The target is the IrrE N-terminal-like domain-containing protein from Bacillales.

Target sequence: MPNEIKVGGMIYSVVEKEAVIIDDDRNHAGKCNYTECQIELLSSLNPLRKEQTFFHELTHAILYEAGYMYDEHDEDLVDRFAIVAHQVFKDNWSNDVAVDVTMTYGGEEVSRKVHVTGSRL

Starting antibody Fv, numbered sequentially along each chain: VH: QVQLQQSGAEVKKPGESLKISCKGSGYSFTRYYIGWVRQMPGKGLEWMGIINPGNSDTRYSPSFQGQVTISADKSISTAYMQWSSLKASDTAMYYCARDSGGYSEESSGWSVGAFAIWGQGTMVTVSS VL: DIQMTQSPSTLSASVGDRVTITCRASQSSFFFLAWYQQKPGKAPKLLIYQASFLQSGVPSRFSGSESGTEFTLTISSLQPDDFATYYCQQRLFSIYTFGQGTKLEIK

In silico complex, binder last:
């Protein structure tokens, strides 16, 4: 995994932790912290699940930096997007990848193009 | 202490409406999903649906879509399941459970898709 | 949608036995899996999350593993308190799916 990733002009640190905690609850695979600009990954995840978790948290960071408030992130959309984005990145690693983010907002689909630079993945 | 407290047992007749409740305490109610699970007498666990109490986003199992309404009132930290017209086949134990995921103004977490906190269950009996 | 096939449906065993329960997913291993124990008249209790991680307060004789789409729950030395029904459960996106259950009975 990379040590950092640039998202919309912000730099997010990527760290592995023995426990990823929200509100004293240890049952998290990952965490995206928008205030600290940090992505946390559970260190004990197997490599493939750790990559999957990274793309999930990266999708949250992308949505946040694109202007969506923390409570506007549709977790079903994030799950689906992140799995496909992970596959697109793995299949096309040698090049920059433009990924369309499609979300349902007010009953309509909204798509935005996002660039992922994968040299550090 | 984190707890989910469910409303008491119900005895109803076919055709009647019903709304059962699940009150969360000891944590930030709007930051965790609440799932609903049915268990018919002598049968296994069936996931019915889930709600994000913070924004009311709701997802249903295909098997239950259109048959129940899941809702929440975040001002009193309570989730609900509602039937407009009960059937005898709705006789079951109904559990609410909290998904382990969480989020806040400062961060989002990725739930491992597990229910670590369960309500005590609400027995619903529908008979003539 | 994901289907979870749990086996066996009923298992008879004696105290001290090593017991293995299997849950097979109909799709790829990109998803997390949990194991639950349920005793009559009580709510389910989470034992294992993320296929192999022990929930706090769960005895170490319980363990979980995964290989592809196959997941196992193992009890290394069965105790009287372990006679119960066991469920696997998976989440894919916003859809949660329980296995059909395995009733573990005293022989």
């Amino acid at each position: 995994m990379p040590n950092e990733i640039k998202v919309g002009g912000m730099i997010y640190s990527v760290v592995e932790k023995e426990a990823v905690i929200i509100d004293d609850d240890r049952n998290h695979a990952g965490k995206c912290n928008y205030t600290e600009c940090q992505i946390e990954l559970l260190s004990s995840l197997n490599p493939l699940r750790k990559e999957q978790t990274f793309f999930h948290e990266l999708t949250h960071a992308i949505l946040y930096e694109a202007g969506y408030m923390y409570d506007e992130h549709d977790e079903d959309l994030v799950d689906r997007f992140a799995i496909v984005a992970h596959q697109v990145f793995k299949d096309n690693w040698s090049n920059d990848v433009a990924v369309d983010v499609t979300m349902t907002y007010g009953g309509e689909e909204v798509s935005r193009k996002v660039h992922v630079t994968g040299s550090r993945l | 202490q984190v707890q989910l407290q469910q409303s008491g047992a119900e005895v109803k007749k076919p055709g009647e409406s019903l709304k059962i409740s699940c009150k969360g305490s000891g944590y930030s109610f709007t930051r965790y999903y609440i799932g609903w699970v049915r268990q018919m007498p002598g049968k296994g666990l069936e996931w019915m649906g889930i709600i994000n109490p913070g924004n009311s986003d709701t997802r249903y199992s295909p098997s239950f879509q259109g048959q129940v309404t899941i809702s929440a009132d975040k001002s009193i930290s309570t989730a609900y399941m509602q039937w407009s017209s009960l059937k005898a086949s709705d006789t079951a134990m109904y559990y609410c459970a909290r998904d382990s995921g969480g989020y806040s103004e400062e961060s989002s977490g990725w739930s491992v898709g597990a229910f670590a906190i369960w309500g005590q269950g609400t027995m619903v009996t529908v008979s003539s | 949608d994901i289907q979870m096939t749990q086996s066996p449906s009923t298992l008879s065993a004696s105290v001290g036995d090593r017991v293995t329960i299997t849950c097979r997913a109909s799709q790829s291993s990109f998803f997390f899996l949990a194991w639950y124990q349920q005793k009559p008249g009580k709510a389910p209790k989470l034992l294992i999350y993320q296929a192999s991680f022990l929930q706090s307060g769960v005895p170490s004789r319980f363990s979980g593993s995964e290989s592809g789409t196959e997941f196992t729950l193992t009890i290394s030395s069965l105790q009287p308190d372990d006679f119960a029904t066991y469920y696997c459960q998976q989440r894919l996106f916003s859809i949660y799916t329980f296995g059909q259950g395995t009733k573990l009975e005293i022989k």

All structures and effects on binding described here are computed predictions, not measurements.

We begin with heavy-chain Val112Phe in CDR-H3, where the valine rests against target Asn27 and His28. Upon this mutation, the complex is predicted to form more readily, and the variant becomes the baseline. Phenylalanine keeps both neighbors, reaches target Ala29, Leu42 and Leu45, and forms a backbone hydrogen bond with Asn27. The larger ring probably covers a hydrophobic patch that valine is too short to reach.

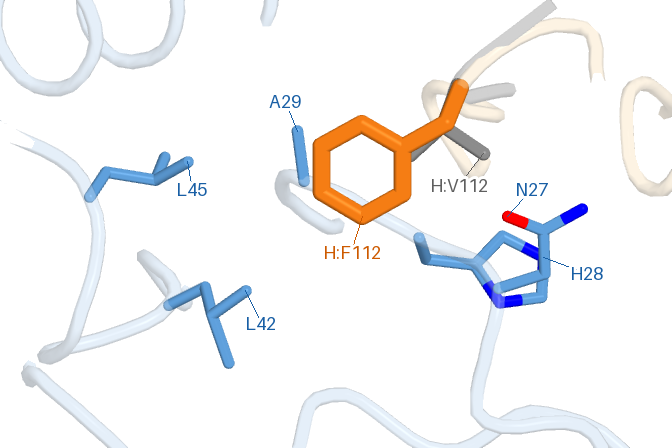
Heavy-chain Val112Phe, with the old side chain in gray, the new one in orange, and target Asn27, His28, Ala29, Leu42 and Leu45 in blue. The close-ups each come from a single predicted structure, whose polar contacts are dashed; the text follows the consensus of the predictions, so the two can differ.

Next come heavy-chain Arg98Leu and Gly109Met, both in CDR-H3. The arginine forms a salt bridge with target Asp25, while the glycine only grazes nearby target residues, including Ile22, His28 and Lys31. This variant is predicted to be a far worse binder than the baseline and is dropped. Leucine makes no lasting contact, methionine presses against those three residues, and heavy-chain Phe112 loses its backbone hydrogen bond. The missing salt bridge, crowding where glycine sat, or both could be responsible.

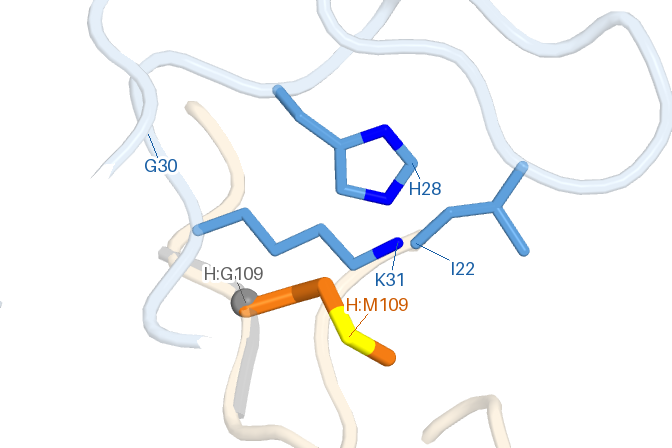
Heavy-chain Gly109Met with target Ile22, His28, Gly30 and Lys31.

In the light chain, Phe53Tyr in CDR-L2 is paired with Arg91Lys in CDR-L3. The phenylalanine lies against target Leu42, Ser44 and Leu45, and the arginine bridges to target Asp79. Our model estimates that the pair boosts binding, so both join the baseline. Tyrosine stays against Leu42 and Ser44 and hydrogen-bonds to the serine's side chain and backbone, whereas lysine hardly reaches Asp79. The new hydrogen bonds may outweigh the lost salt bridge, but we cannot separate the two mutations.

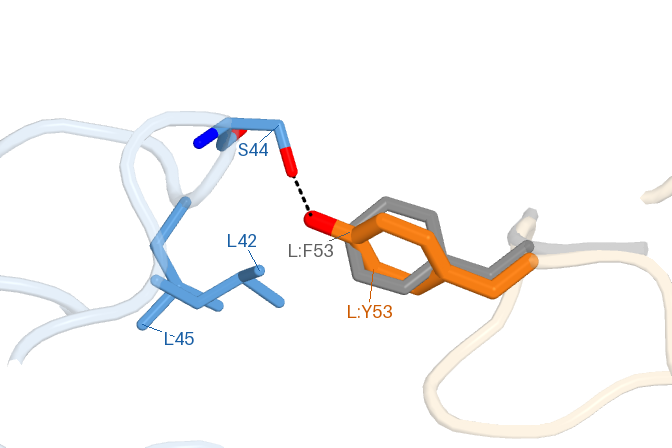
Light-chain Phe53Tyr with target Leu42, Ser44 and Leu45.

Heavy-chain Asn55Gln lengthens a CDR-H2 side chain that hydrogen-bonds to the backbone of target Asp71. With this mutation, the complex is expected to form about as readily, and the baseline stands. Glutamine keeps that bond and adds one to the backbone of target His73. Such bonds may gain little because they merely replace bonds to water.

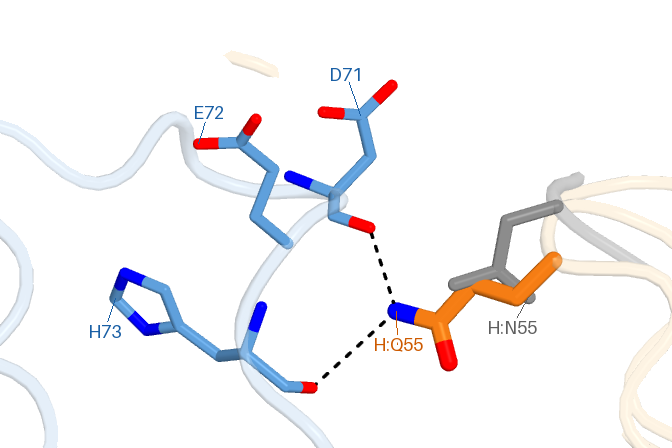
Heavy-chain Asn55Gln with target Asp71, Glu72 and His73.

Now consider light-chain Tyr49His with Leu92Glu. The framework tyrosine leans on target Asn27, and the CDR-L3 leucine has no consistent partner. The variant is modelled as a worse binder than the baseline and is set aside. Histidine hydrogen-bonds to Asn27 and glutamate finds no partner, while light-chain Tyr53 loses packing against target Leu42 and Ser44 and a hydrogen bond to the serine. That indirect loss may explain the decline.

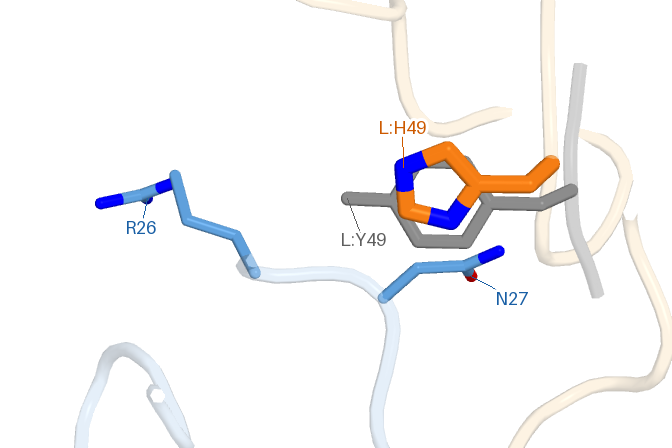
Light-chain Tyr49His with target Arg26 and Asn27.

Light-chain Tyr53Leu replaces the tyrosine that meets target Leu42 and hydrogen-bonds to Ser44. Our model estimates that this diminishes binding, so tyrosine stays. Leucine makes only glancing contact with either residue. Since this is a single mutation, we can infer that the tyrosine's ring, its hydroxyl or both matter here.

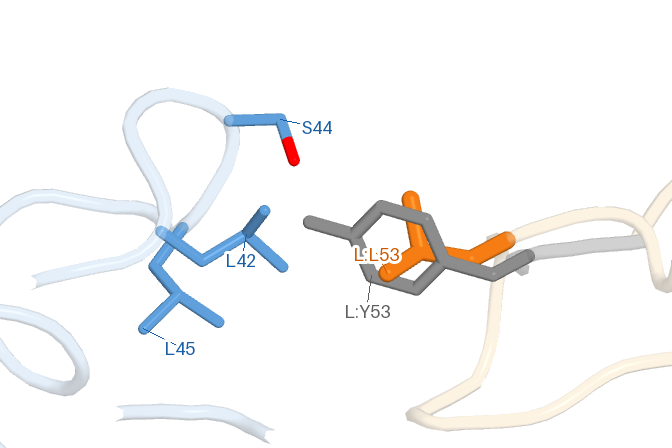
Light-chain Tyr53Leu with target Leu42, Ser44 and Leu45.

Back in CDR-H3, heavy-chain Ser100Gly accompanies Ser108Arg. Ser100 hydrogen-bonds to target Asp25 and His28 and touches Asn27; Ser108 hydrogen-bonds to target Cys32 and Tyr34 and touches His60. Upon these mutations, the complex is predicted to form about as readily, and neither is kept. Glycine largely gives up the serine's contacts. Arginine loses Tyr34 but gains a salt bridge with target Glu75 and a hydrogen bond to the backbone of target Tyr70. Gains and losses may cancel.

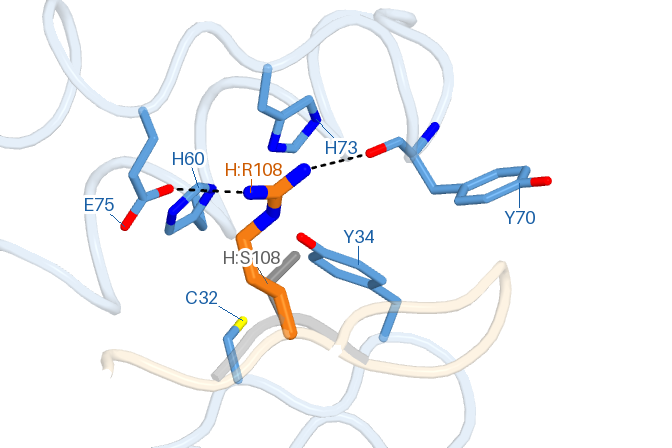
Heavy-chain Ser108Arg with target Cys32, Tyr34, His60, Tyr70, His73 and Glu75.

Light-chain Phe32Asp and Tyr49Gln replace aromatic rings with polar groups. Phe32, in CDR-L1, brushes target Ala29 and Arg49, while Tyr49 sits against target Asn27. The computed result is a far worse binder than the baseline, which is retained. Aspartate forms a salt bridge with Arg49 and glutamine still touches Asn27, but light-chain Tyr53 again loses contacts with target Leu42 and Ser44. The salt bridge may not repay that loss and the cost of stripping water from a charge.

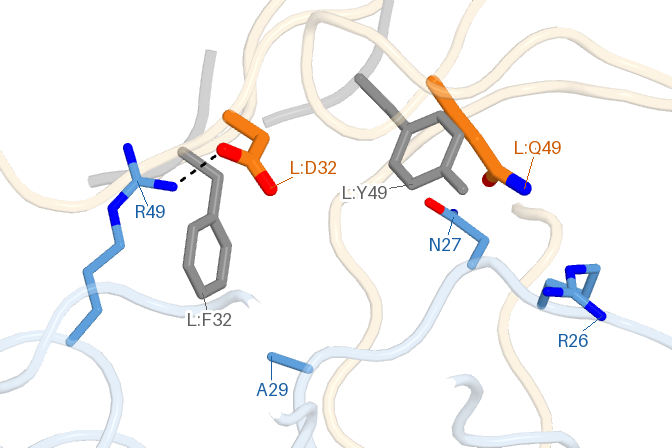
Light-chain Tyr49Gln and Phe32Asp with target Arg26, Asn27, Ala29 and Arg49.

Heavy-chain Ser100Thr and light-chain Tyr49Arg both alter neighbors of target Asn27; the serine also hydrogen-bonds to target Asp25 and His28. Our model estimates that they sharply diminish binding, and both are discarded. Each new residue hydrogen-bonds to Asn27, but threonine lacks the bond to Asp25. Heavy-chain Phe112 also loses its backbone bond to Asn27 and its contact with target Leu45. Added hydrogen bonds seem a poor trade for disturbing an existing fit.

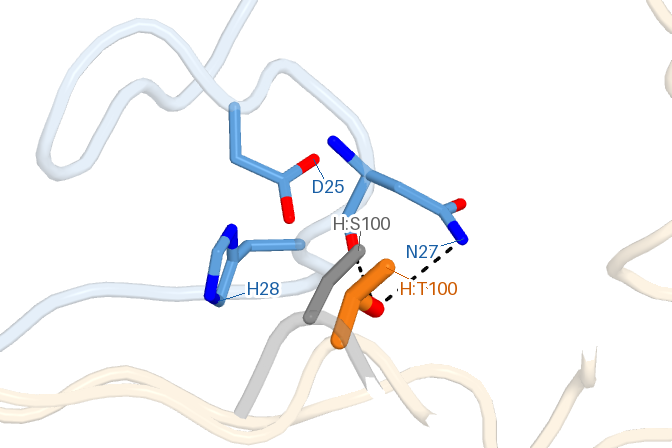
Heavy-chain Ser100Thr with target Asp25, Asn27 and His28.

The next variant combines heavy-chain Ser108Asn with light-chain Phe30His in CDR-L1. The serine contacts target Cys32, Tyr34 and His60, and the phenylalanine rests on target Gln52. With both mutations, the complex is predicted to form more readily, giving a new baseline. Asparagine preserves the serine's contacts and adds hydrogen bonds to target His73 and the backbone of Tyr70, while histidine shifts to target Ile83. The amide plausibly extends the polar network without sacrificing Tyr34, though either mutation could supply the gain.

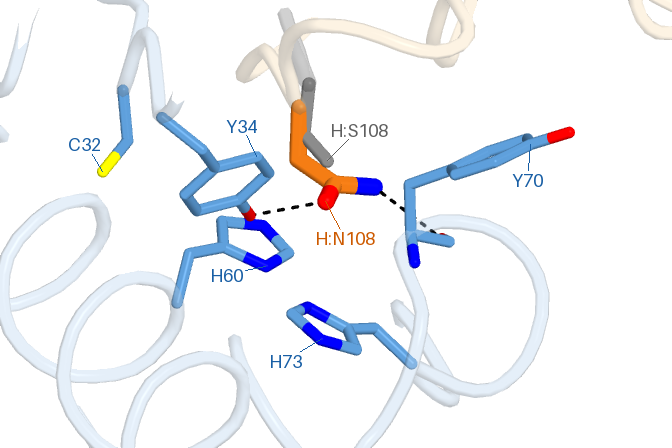
Heavy-chain Ser108Asn with target Cys32, Tyr34, His60, Tyr70 and His73.

Heavy-chain Trp110Tyr and light-chain Phe93Tyr each exchange one CDR3 aromatic for another. The tryptophan makes backbone hydrogen bonds with target Ala29 and Gly30 and nestles against Gln52, Thr53, His56 and Asp79. The phenylalanine covers target Asp79, Arg80 and Ile83. This variant is expected to be a better binder than the baseline and replaces it. Tyr110 keeps the backbone pairing and hydrogen-bonds to target Gln52, Asp79 and Glu57, while Tyr93 retains its packing and adds a backbone bond to Asp79. Light-chain His30 also gains bonds to target Arg49 and Gln52. Tyrosine may suit these partly polar surfaces, though the credit cannot be divided.

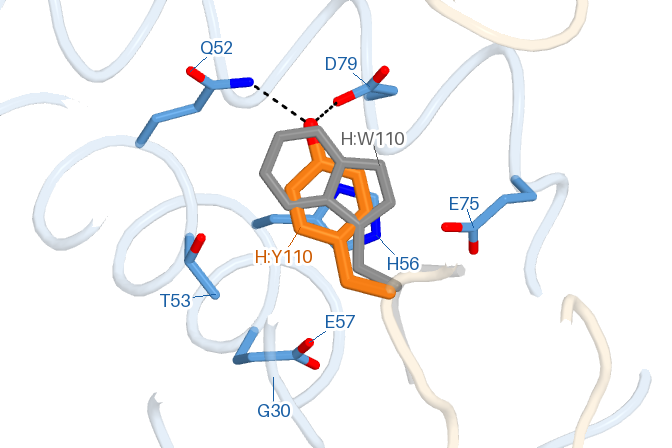
Heavy-chain Trp110Tyr with target Gly30, Gln52, Thr53, His56, Glu57, Glu75 and Asp79.

Heavy-chain Tyr103Val and Glu105Phe change CDR-H3 residues that lie against target Tyr70, with Tyr103 also touching Asp71. Our model estimates that binding is essentially unchanged, so we keep the baseline. Both replacements contact the same partners, suggesting that this patch tolerates varied side chains.

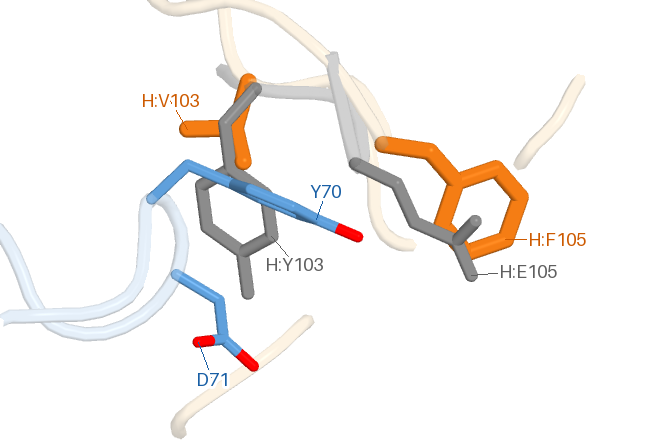
Heavy-chain Tyr103Val and Glu105Phe with target Tyr70 and Asp71.

Heavy-chain Asn55Pro comes with light-chain Phe32Trp. The asparagine now only skims target Asp71, and the phenylalanine lies along target Arg49. The complex is predicted to form about as readily, and neither mutation is adopted. Proline remains peripheral, while tryptophan adds contacts with target Ala29 and Leu45. The contacts do not explain why this extra packing brings no gain.

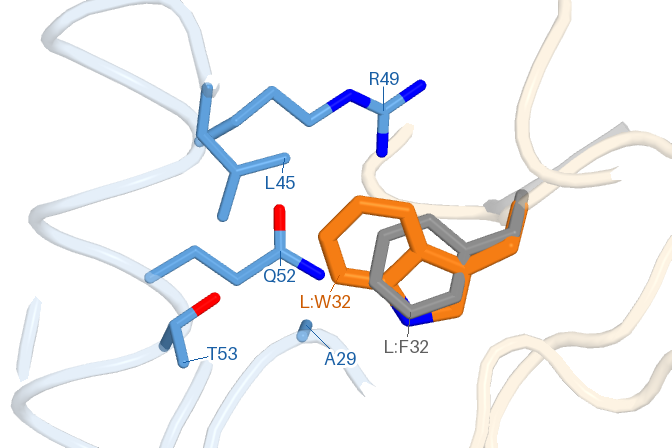
Light-chain Phe32Trp with target Ala29, Leu45, Arg49, Gln52 and Thr53.

Light-chain Phe31Tyr is paired with Tyr49Lys. The CDR-L1 phenylalanine hydrogen-bonds through its backbone to target Arg49, and the tyrosine touches target Asn27. The variant is modelled as about as good a binder as the baseline, which remains in place. The backbone bond survives, while lysine scarcely meets target Arg26 and Asn27. Light-chain Tyr49 therefore appears replaceable, and the earlier declines may reflect the particular substitutes or their companion mutations.

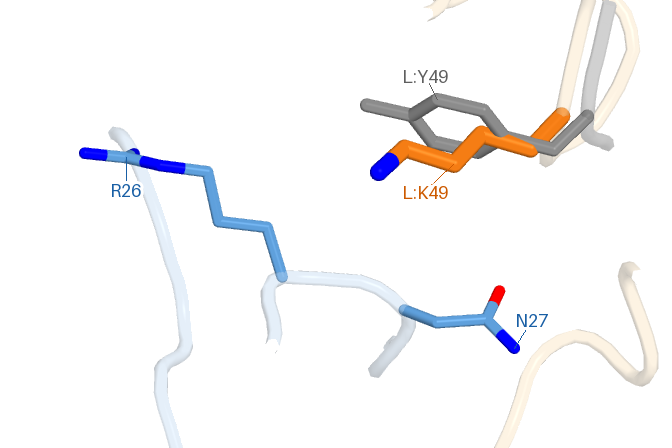
Light-chain Tyr49Lys with target Arg26 and Asn27.

The best design carries heavy-chain Ser108Asn, Trp110Tyr and Val112Phe, with light-chain Phe30His, Phe53Tyr, Arg91Lys and Phe93Tyr. It is predicted to bind far better than the starting antibody, with a confidently modelled interface.

Final sequence: VH: QVQLQQSGAEVKKPGESLKISCKGSGYSFTRYYIGWVRQMPGKGLEWMGIINPGNSDTRYSPSFQGQVTISADKSISTAYMQWSSLKASDTAMYYCARDSGGYSEESNGYSFGAFAIWGQGTMVTVSS VL: DIQMTQSPSTLSASVGDRVTITCRASQSSHFFLAWYQQKPGKAPKLLIYQASYLQSGVPSRFSGSESGTEFTLTISSLQPDDFATYYCQQKLYSIYTFGQGTKLEIK

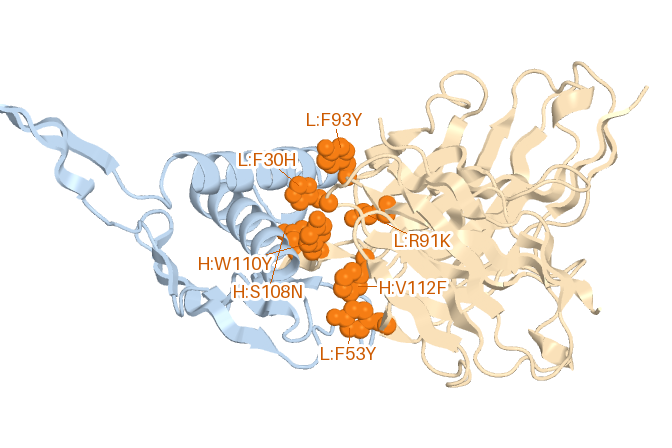
The final complex, with the target in pale blue, the binder in pale orange and the mutated side chains as orange spheres.

For this target, the predictions favor a CDR-H3 that pairs its backbone with target Asn27, Ala29, Gly30, Cys32 and Tyr34. The clearest side-chain preferences are phenylalanine at heavy-chain 112, reaching target Leu42 and Leu45, and tyrosine at light-chain 53, engaging Ser44. Paired mutations also support asparagine at heavy-chain 108, histidine at light-chain 30, and tyrosines at heavy-chain 110 and light-chain 93, beside target Asp79. Heavy-chain 55, 103 and 105 appear tolerant.

The predictions argue against leucine at light-chain 53 and, less certainly, against losing heavy-chain Arg98, enlarging heavy-chain Gly109 or placing an acid at light-chain 32. Above all, they disfavor new polar contacts that come at the expense of those made by heavy-chain Phe112 and light-chain Tyr53.